The target is an ABM domain-containing protein from Actinomycetota, and the sequence here may be one domain of a longer protein. ABM domains take their name from the antibiotic biosynthesis monooxygenases.

Target sequence: MFCVISQWTATEDLSDELEATVQNAFVPGIMALGAVSVHFVETDERSMQVVTVYPDEETANVAREKQEAIRAQAVDQMPVQYVGEVRGRVFANG

The site is mostly helical. Target residues A25, F26, P28, A32, L33 and I70 give it a greasy core, with M78 on a neighboring loop. Around them sit polar or charged residues: E17, N24, K66, Q73 and Q77. A binder therefore meets a hydrophobic patch with a polar rim.

The binder is a nanobody, numbered sequentially along its chain. It reaches the site with three loops: CDR1 (around 27 to 33), CDR2 (around 52 to 58) and CDR3 (around 98 to 101).

Starting binder: QVQLQESGGGLVQAGGSLRLSCAASGNRLARFYMGWYRQAPGKEREFVAAIILGVIIIYADSVKGRFTISRDNAKNTVYLQMNSLKPEDTAVYYCASLKGLYWGQGTQVTVSS

Predicted starting complex, target first:
């Protein structure tokens, strides 16, 4: 398994509408790229991480262009900003 | 606050084609997931196709190769081109946003044998 973790900030508090948009558009969109799971985690007030798990690094690499396009739409149209990402092999899991 | 307006339904012979349209207005975020569902009499509403975040297209297995979903961003309109129609495609077709958080009123498609 291979993981992509991105860091985000919000320019306003998370609304029910924003949460529903993430759940009903971003989650299924990222899963369609071949992810095993994706988790949107509120780590602090107006701070979030997106944890995307792929079955292997090849799948993550193939998905990269579309995942970056999805992020660009979020930055363009939602009250969020992209901070960065880290990528790595999952060496232990439950 | 999203409004979805379907059009393009009607009566068509088996093997024929129809093009459904769905115009969306209101909240811009709802357009991140636009799709089509259908409901035949006495059956549960089922997924047909969706276009997600402008880059992901998903079809139900029963319509793959026959139906095509597309979007015109300038008009905030999503289309469903339905080719090679079968009697089993007869249903009320609903435009939906955000996996059914918002629904249109539905448009009847009837495929005669």
């Amino acid at each position: 398994m291979f993981c992509v973790i991105s860091q985000w900030t919000a320019t306003e508090d998370l609304s029910d509408e924003l949460e529903a948009t993430v759940q009903n558009a971003f989650v299924p969109g990222i899963m369609a790229l071949g992810a095993v799971s994706v988790h949107f985690v509120e780590t602090d007030e107006r701070s979030m991480q997106v944890v995307t798990v792929y079955p292997d690094e090849e799948t993550a690499n193939v998905a990269r262009e579309k995942q970056e396009a999805i992020r660009a739409q979020a930055v363009d149209q939602m009250p969020v900003q992209y901070v960065g990402e880290v990528r790595g092999r999952v060496f232990a899991n439950g | 606050q999203v409004q979805l307006q379907e059009s393009g339904g009607g009566l068509v012979q088996a093997g024929g084609s129809l093009r459904l349209s769905c115009a969306a207005s209101g909240n811009r975020l709802a357009r991140f997931y636009m799709g089509w569902y259908r409901q035949a009499p006495g059956k549960e509403r089922e997924f047909v196709a969706a276009i997600i975040l402008g880059v992901i297209i998903i079809y139900a297995d029963s319509v793959k190769g026959r139906f095509t979903i597309s979007r015109d961003n300038a008009k905030n309109t999503v289309y469903l081109q339905m080719n090679s129609l079968k009697p089993e495609d007869t249903a009320v077709y609903y435009c939906a946003s955000l996996k059914g958080l918002y629904w249109g009123q539905g448009t009847q498609v009837t495929v005669s044998s």

Every structure and every binding outcome below is computed; none is measured. Each round mutates the best design so far, the incumbent.

## Round 1: Y33→F, I58→L, K99→N

In the starting binder, Y33 in CDR1 lies against target A25 and P28. I58, late in CDR2, only grazes A32, and K99 in CDR3 rests on N24 and P28. The mutations remove a hydroxyl, reshape an aliphatic side chain and replace a charged chain with a short polar one.

For the binder carrying all three, the association with the target is predicted to be favored over the starting design, so it becomes the incumbent. F33 keeps both of Y33's contacts, N99 keeps only N24, and L58 has no lasting contact. L53 now also reaches A25. A plausible reading is that the tyrosine hydroxyl isn't needed against A25 and P28, but the three changes aren't separated.

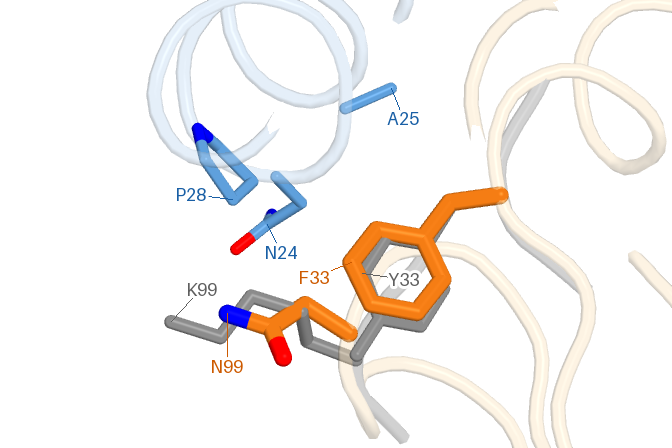
Binder mutations Y33→F and K99→N, with the old side chains in gray, the new ones in orange and target residues N24, A25 and P28 in blue. Each close-up shows one of several predicted models, with close polar atoms joined by dashes; the discussion ignores those that don't recur across predictions.

## Round 2: R31→G, F33→Y, N99→K

Two of these mutations restore starting residues: F33, on A25 and P28, returns to tyrosine, and N99, on N24, returns to lysine. The third is new. R31 in CDR1 hydrogen-bonds to target Q77, and glycine removes that side chain.

Status of the triple mutant: predicted affinity is about level with the incumbent, which stays in place. Y33 and K99 hold the same neighbors as the residues they replace, while G31 touches nothing. Losing the bond to Q77 carries no visible net penalty here, though one mutation could be masking another.

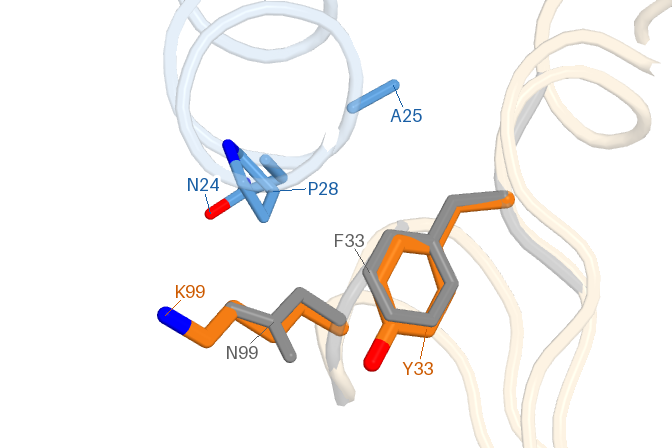
Binder mutations F33→Y and N99→K beside target residues N24, A25 and P28.

## Round 3: L53→G, G54→N, I56→T

All three positions are in CDR2. In the incumbent, L53 packs against target A25, F26 and I70, and its backbone hydrogen-bonds to Q73. G54 comes near Q73 without settling on it. I56 sits on G29, A32 and L33. The mutations strip one aliphatic side chain, add a polar one and shorten another while making it polar.

The complex with this binder is likely much looser than with the incumbent, which is kept. The model gives no dependable placement for the new residues, so there are no contacts to compare. Loss of hydrophobic surface at 53 and 56 is a reasonable suspicion, but the trio can't say which change matters most.

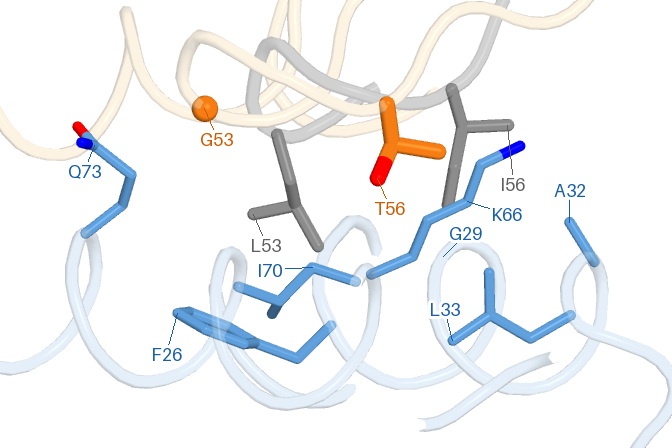
Binder mutations L53→G and I56→T near target residues F26, A32, L33, I70 and Q73.

## Round 4: L53→G

This round tests L53 alone. Its side chain covers A25, F26 and I70, and its backbone bonds to Q73. Glycine keeps a backbone but has no side chain to offer.

Per the run, L53→G appears to compromise binding severely, and the incumbent stays. Again the predicted pose is too uncertain to read contacts from. Because nothing else changes, the predicted loss belongs to this mutation. The likely reason is the missing hydrophobic side chain over a greasy part of the target.

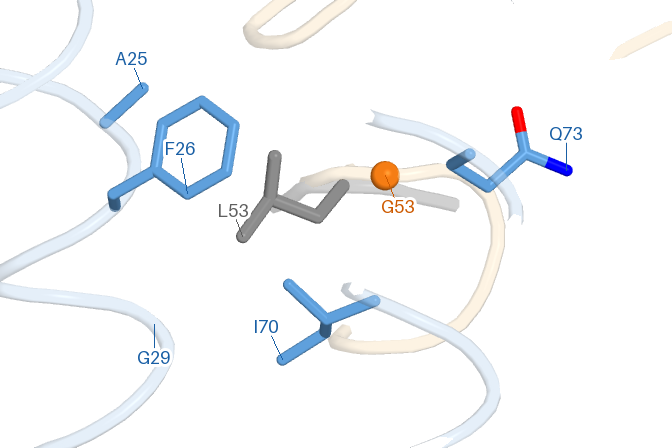
Binder mutation L53→G at target residues A25, F26, I70 and Q73.

## Round 5: N27→K, R28→L, L53→T

N27 in CDR1 hydrogen-bonds to target E17, and its neighbor R28 bonds through its side chain to the backbone of Q77. L53 has the contacts described above. The mutations bring a positive charge toward E17, replace a charged residue with a greasy one and put a small, partly polar side chain at 53.

For the binder carrying these mutations, the association with the target is predicted to be disfavored relative to the incumbent, which remains. K27 still lies against E17, but without the hydrogen bond, and L28 only skims E17. T53 keeps F26 and I70 but loses A25 and the backbone bond to Q73. Threonine's smaller hydrophobic surface may contribute, though the blame can't be divided among the three.

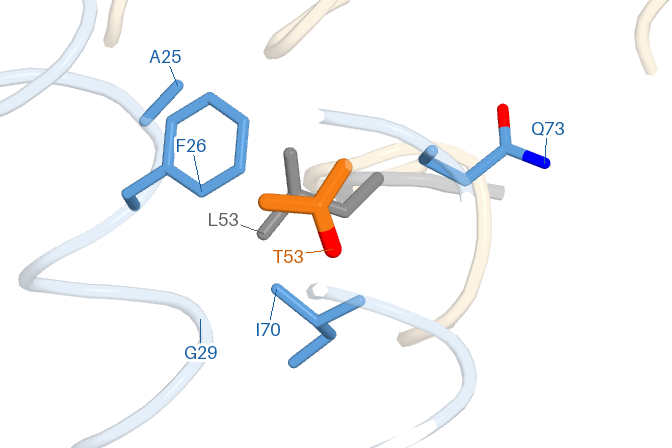
Binder mutation L53→T at target residues A25, F26, I70 and Q73.

## Round 6: F32→Y, N99→D, L101→V

F32 in CDR1 packs on target T21, F26, Q77 and M78. In CDR3, N99 rests on N24, and L101 lightly brushes A20 and N24. The mutations add a hydroxyl to the ring, a negative charge at 99 and a shorter aliphatic chain at 101.

Status of the triple mutant: predicted affinity is sharply diminished versus the incumbent, which carries on. Y32 gains a hydrogen bond to Q77 but no longer packs on F26 or M78. D99 still meets N24, and V101 now does too. One inference is that the added polar group suits the greasy surroundings of position 32 poorly, although the other two mutations may share the cost.

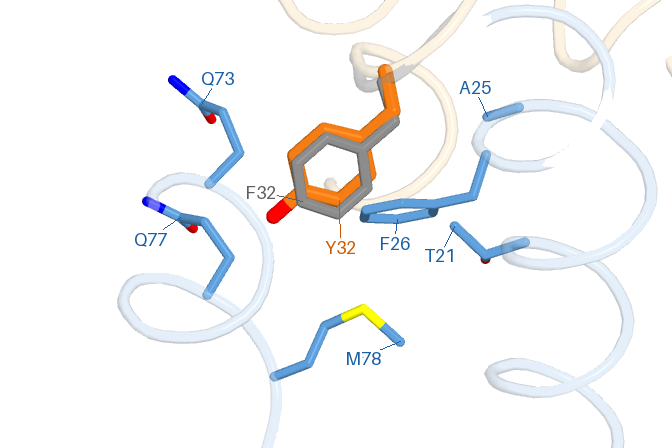
Binder mutation F32→Y among target residues T21, F26, Q77 and M78.

## Round 7: R31→M

R31 hydrogen-bonds to target Q77. Methionine is also long and flexible, but it is uncharged and can't make that bond.

The complex formed by the target and the binder bearing R31→M is likely tighter than with the incumbent, so M31 is carried forward. The contacts don't explain this: M31 holds nothing steadily, and L53 drops its contact with A25. Perhaps burying arginine's charge costs more than its bond to Q77 repays.

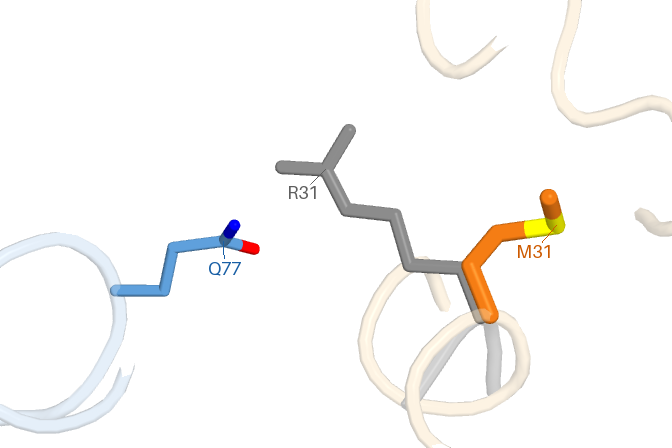
Binder mutation R31→M near target residue Q77.

## Round 8: F32→D, G54→S, I56→L

F32 still packs on T21, F26, Q77 and M78. G54 sits close to Q73, and I56 covers G29, A32 and L33. Here the aromatic ring gives way to a negative charge, the glycine gains a small polar side chain and the isoleucine becomes its isomer.

Per the run, this combination appears to compromise binding badly, and the incumbent holds. No trustworthy pose emerges. A charged aspartate is a poor chemical match for F26 and M78, which makes it a natural suspect, but the result belongs to all three mutations.

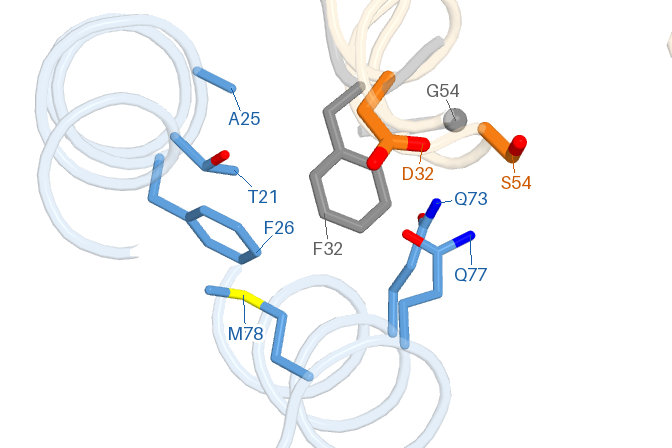
Binder mutations F32→D and G54→S near target residues T21, F26, Q73, Q77 and M78.

## Round 9: L29→Q, F32→H, L53→Q

L29 in CDR1 makes only light contact with L18, T21 and Q77. F32 keeps its four neighbors, and L53 now packs on F26 and I70 while its backbone bonds to Q73. All three mutations swap a hydrophobic side chain for a more polar one.

For the binder carrying them, the association is predicted to be strongly disfavored relative to the incumbent, which stays. The modelled interface is too unsure to trace. Less hydrophobic surface facing a greasy patch is the simplest inference, shared among the three positions.

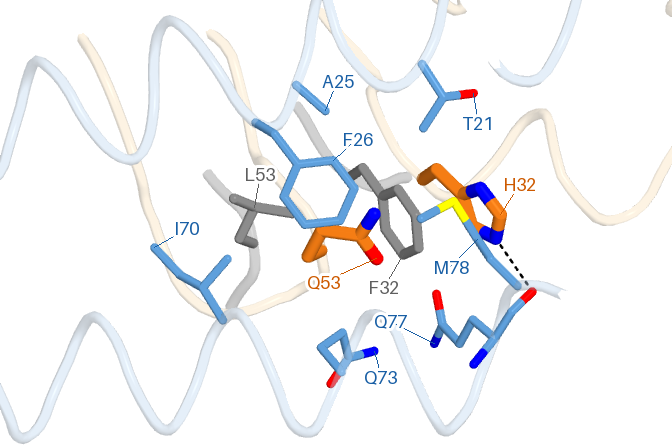
Binder mutations F32→H and L53→Q near target residues T21, F26, I70, Q73 and M78.

## Round 10: G54→P, I56→V, N99→M

G54 lies near Q73, I56 packs on G29, A32 and L33, and N99 packs on N24. Proline makes the loop more rigid, valine trims the isoleucine slightly, and methionine puts a longer hydrophobic chain where the asparagine was.

Status of the triple mutant: predicted affinity is far below the incumbent's, and nothing is carried forward. The new residues have no reliable position. Proline restricts a backbone that glycine leaves flexible, which could disturb CDR2, but this round doesn't isolate that effect.

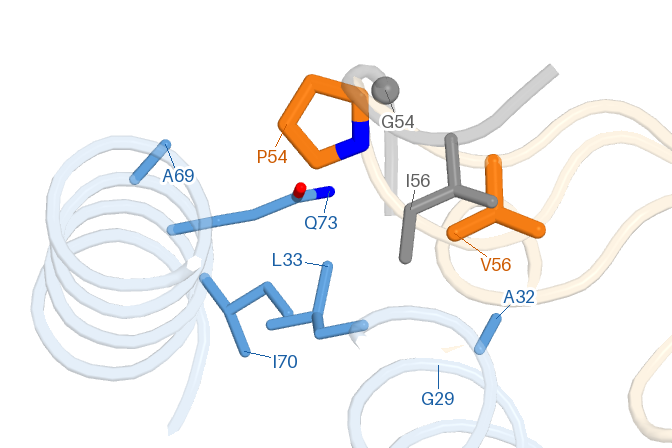
Binder mutations G54→P and I56→V near target residues G29, A32, L33 and Q73.

## Round 11: F33→L, L98→V, L101→Q

F33 packs on A25 and P28. L98 in CDR3 lightly touches N24 and A25, and L101 grazes N24. The mutations remove an aromatic ring, shorten an aliphatic chain and introduce a polar amide.

The complex with this binder is likely far looser than with the incumbent, which is retained. The model can't place the changed residues with confidence. Leucine lacks the flat ring that phenylalanine and tyrosine both offer A25 and P28, a possible but unproven part of the loss.

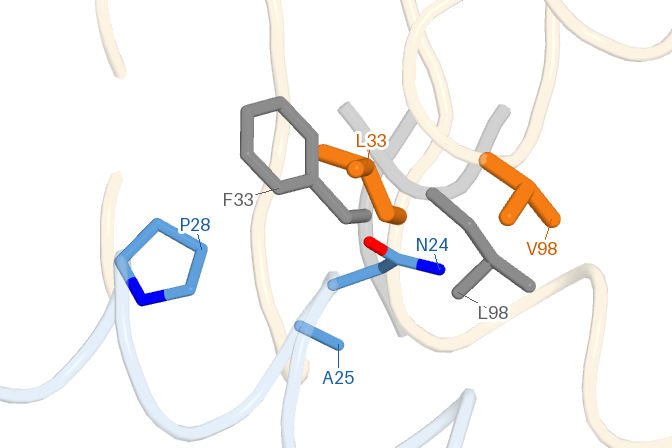
Binder mutations F33→L and L98→V near target residues N24, A25 and P28.

## Round 12: L29→Y, F32→N, L98→V

L29 and L98 make only light contacts, the first with L18, T21 and Q77, the second with N24 and A25. F32 packs on T21, F26, Q77 and M78. Position 29 gains a large aromatic, 32 a small polar amide and 98 a shorter aliphatic.

Per the run, the trio appears to compromise binding heavily, and the incumbent remains. Y29 settles on E17, L18, T21 and M78, and V98 packs on N24. N32, however, keeps only a hydrogen bond to T21, and L53 loses its backbone bond to Q73. The new contacts at 29 evidently don't rescue the design; losing the ring at 32 is one likely cause.

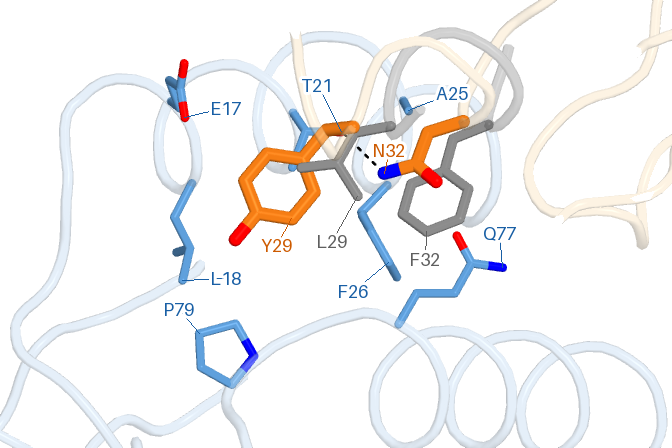
Binder mutations L29→Y and F32→N near target residues E17, L18, T21, F26 and Q77.

## Round 13: M31→R, F33→Y, L101→K

M31 has no steady partner, F33 packs on A25 and P28, and L101 brushes N24. Two mutations restore starting residues, and the third puts a positive charge in CDR3.

For this binder, the association is predicted to be disfavored relative to the incumbent, which stays. R31 regains its bond to Q77, Y33 keeps both neighbors, and K101 only skims A20 and N24. Contacts are kept or gained, so they don't explain the drop. The extra charge and polarity may cost more than they return.

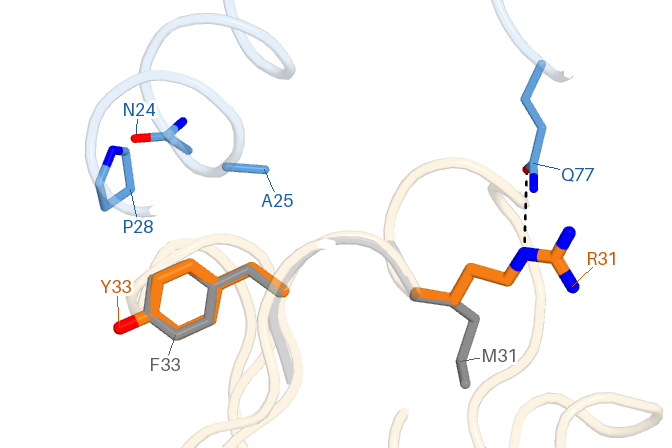
Binder mutations M31→R and F33→Y near target residues A25, P28 and Q77.

## Round 14: L98→V

L98, seen twice in combinations, is now changed alone. It lightly touches N24 and A25, and valine is one carbon shorter.

Status of L98→V: predicted affinity is greatly diminished versus the incumbent, which is kept. Yet V98 packs on N24, and L29 gains E17. The visible contacts don't account for the loss. Leucine may matter for how CDR3 itself packs, but that is a guess.

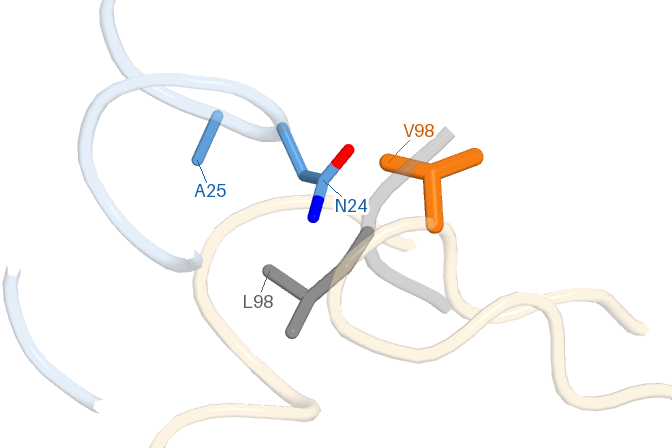
Binder mutation L98→V beside target residues N24 and A25.

## Round 15: N27→Q, L53→E, N99→T

N27 hydrogen-bonds to E17, L53 packs on F26 and I70 with its backbone bonded to Q73, and N99 rests on N24. The mutations lengthen one amide, place a negative charge at 53 and swap the asparagine for threonine.

The complex with this binder is likely much looser than with the incumbent, which remains. No firm pose is available. A charge facing F26 and I70 is the clearest chemical mismatch, though the other two changes aren't cleared.

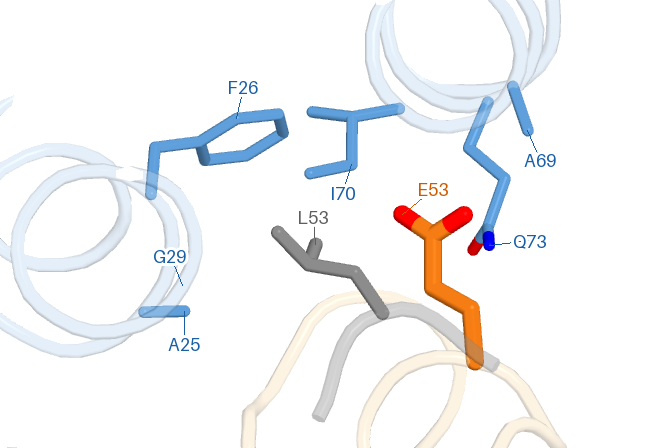
Binder mutation L53→E, laid onto the earlier design's pose, near target residues F26, I70 and Q73.

## Round 16: L29→I, I52→V, L53→F

L29 lightly touches L18, T21 and Q77, I52 grazes A25 and G29, and L53 has its usual place on F26 and I70 with the backbone bond to Q73. All three mutations stay hydrophobic: two are small aliphatic adjustments, and one adds an aromatic ring.

Per the run, the combination appears to boost binding, and it becomes the incumbent. F53 packs on A25, F26, I70 and Q73 and keeps the backbone bond. I29 packs on E17 and T21, V52 still only grazes, and F32 gains Q73. The larger ring at 53 probably helps by covering more of the greasy surface, but the share of each mutation is unknown.

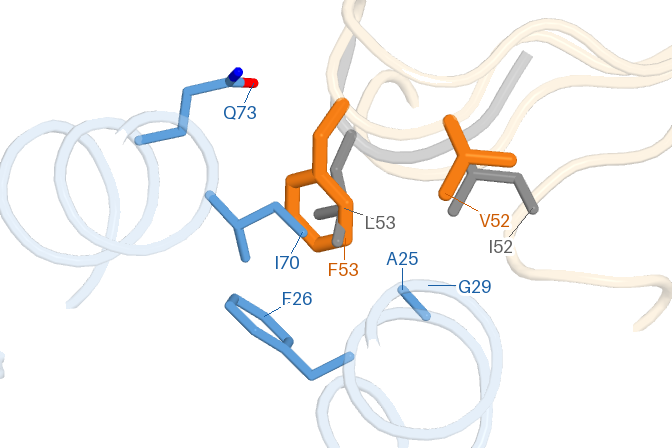
Binder mutations I52→V and L53→F near target residues A25, F26, I70 and Q73.

## What this target wants

The best design is the Round 16 binder, predicted to bind far better than the starting one, through an interface modelled with moderate confidence.

Final binder: QVQLQESGGGLVQAGGSLRLSCAASGNRIAMFFMGWYRQAPGKEREFVAAIVFGVIILYADSVKGRFTISRDNAKNTVYLQMNSLKPEDTAVYYCASLNGLYWGQGTQVTVSS

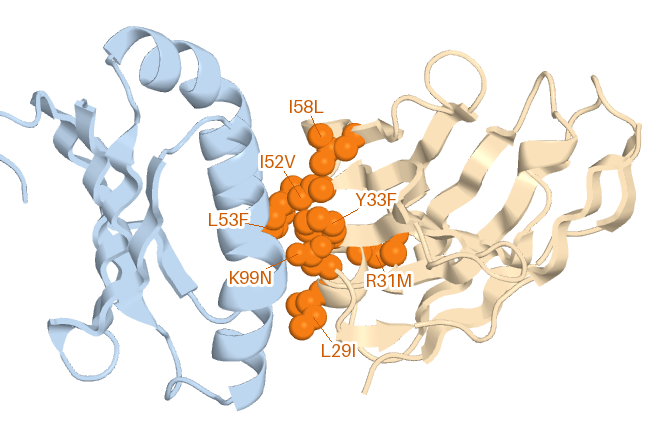
The whole final complex, with the target in pale blue, the binder in pale orange and the side chains that differ from the start as orange spheres.

The predictions favor a hydrophobic center with a few polar contacts at its edge. Position 53 is the best supported: it wants a sizeable hydrophobic side chain over F26 and I70. Glycine alone is heavily penalized, the threonine, glutamine and glutamate combinations all fare worse, and phenylalanine appears in the best design.

Position 32 seems to want plain phenylalanine against T21, F26, Q77 and M78. Tyrosine, aspartate, histidine and asparagine all sit in strongly disfavored designs, though never alone. Position 33 favors an aromatic ring on A25 and P28, with phenylalanine or tyrosine making the same contacts. I56 is best left covering G29, A32 and L33, and G54 left as glycine; every change there comes in a losing combination, so the advice is cautious.

L98 should stay leucine, a clear prediction without a clear contact-based reason. At 31, uncharged methionine is favored over arginine despite losing the bond to Q77. At the rim, N27 bonded to E17 and N99 beside N24 are sensible to keep, though neither is tested alone. Above all, avoid placing charge or small polar groups against the F26 and I70 surface.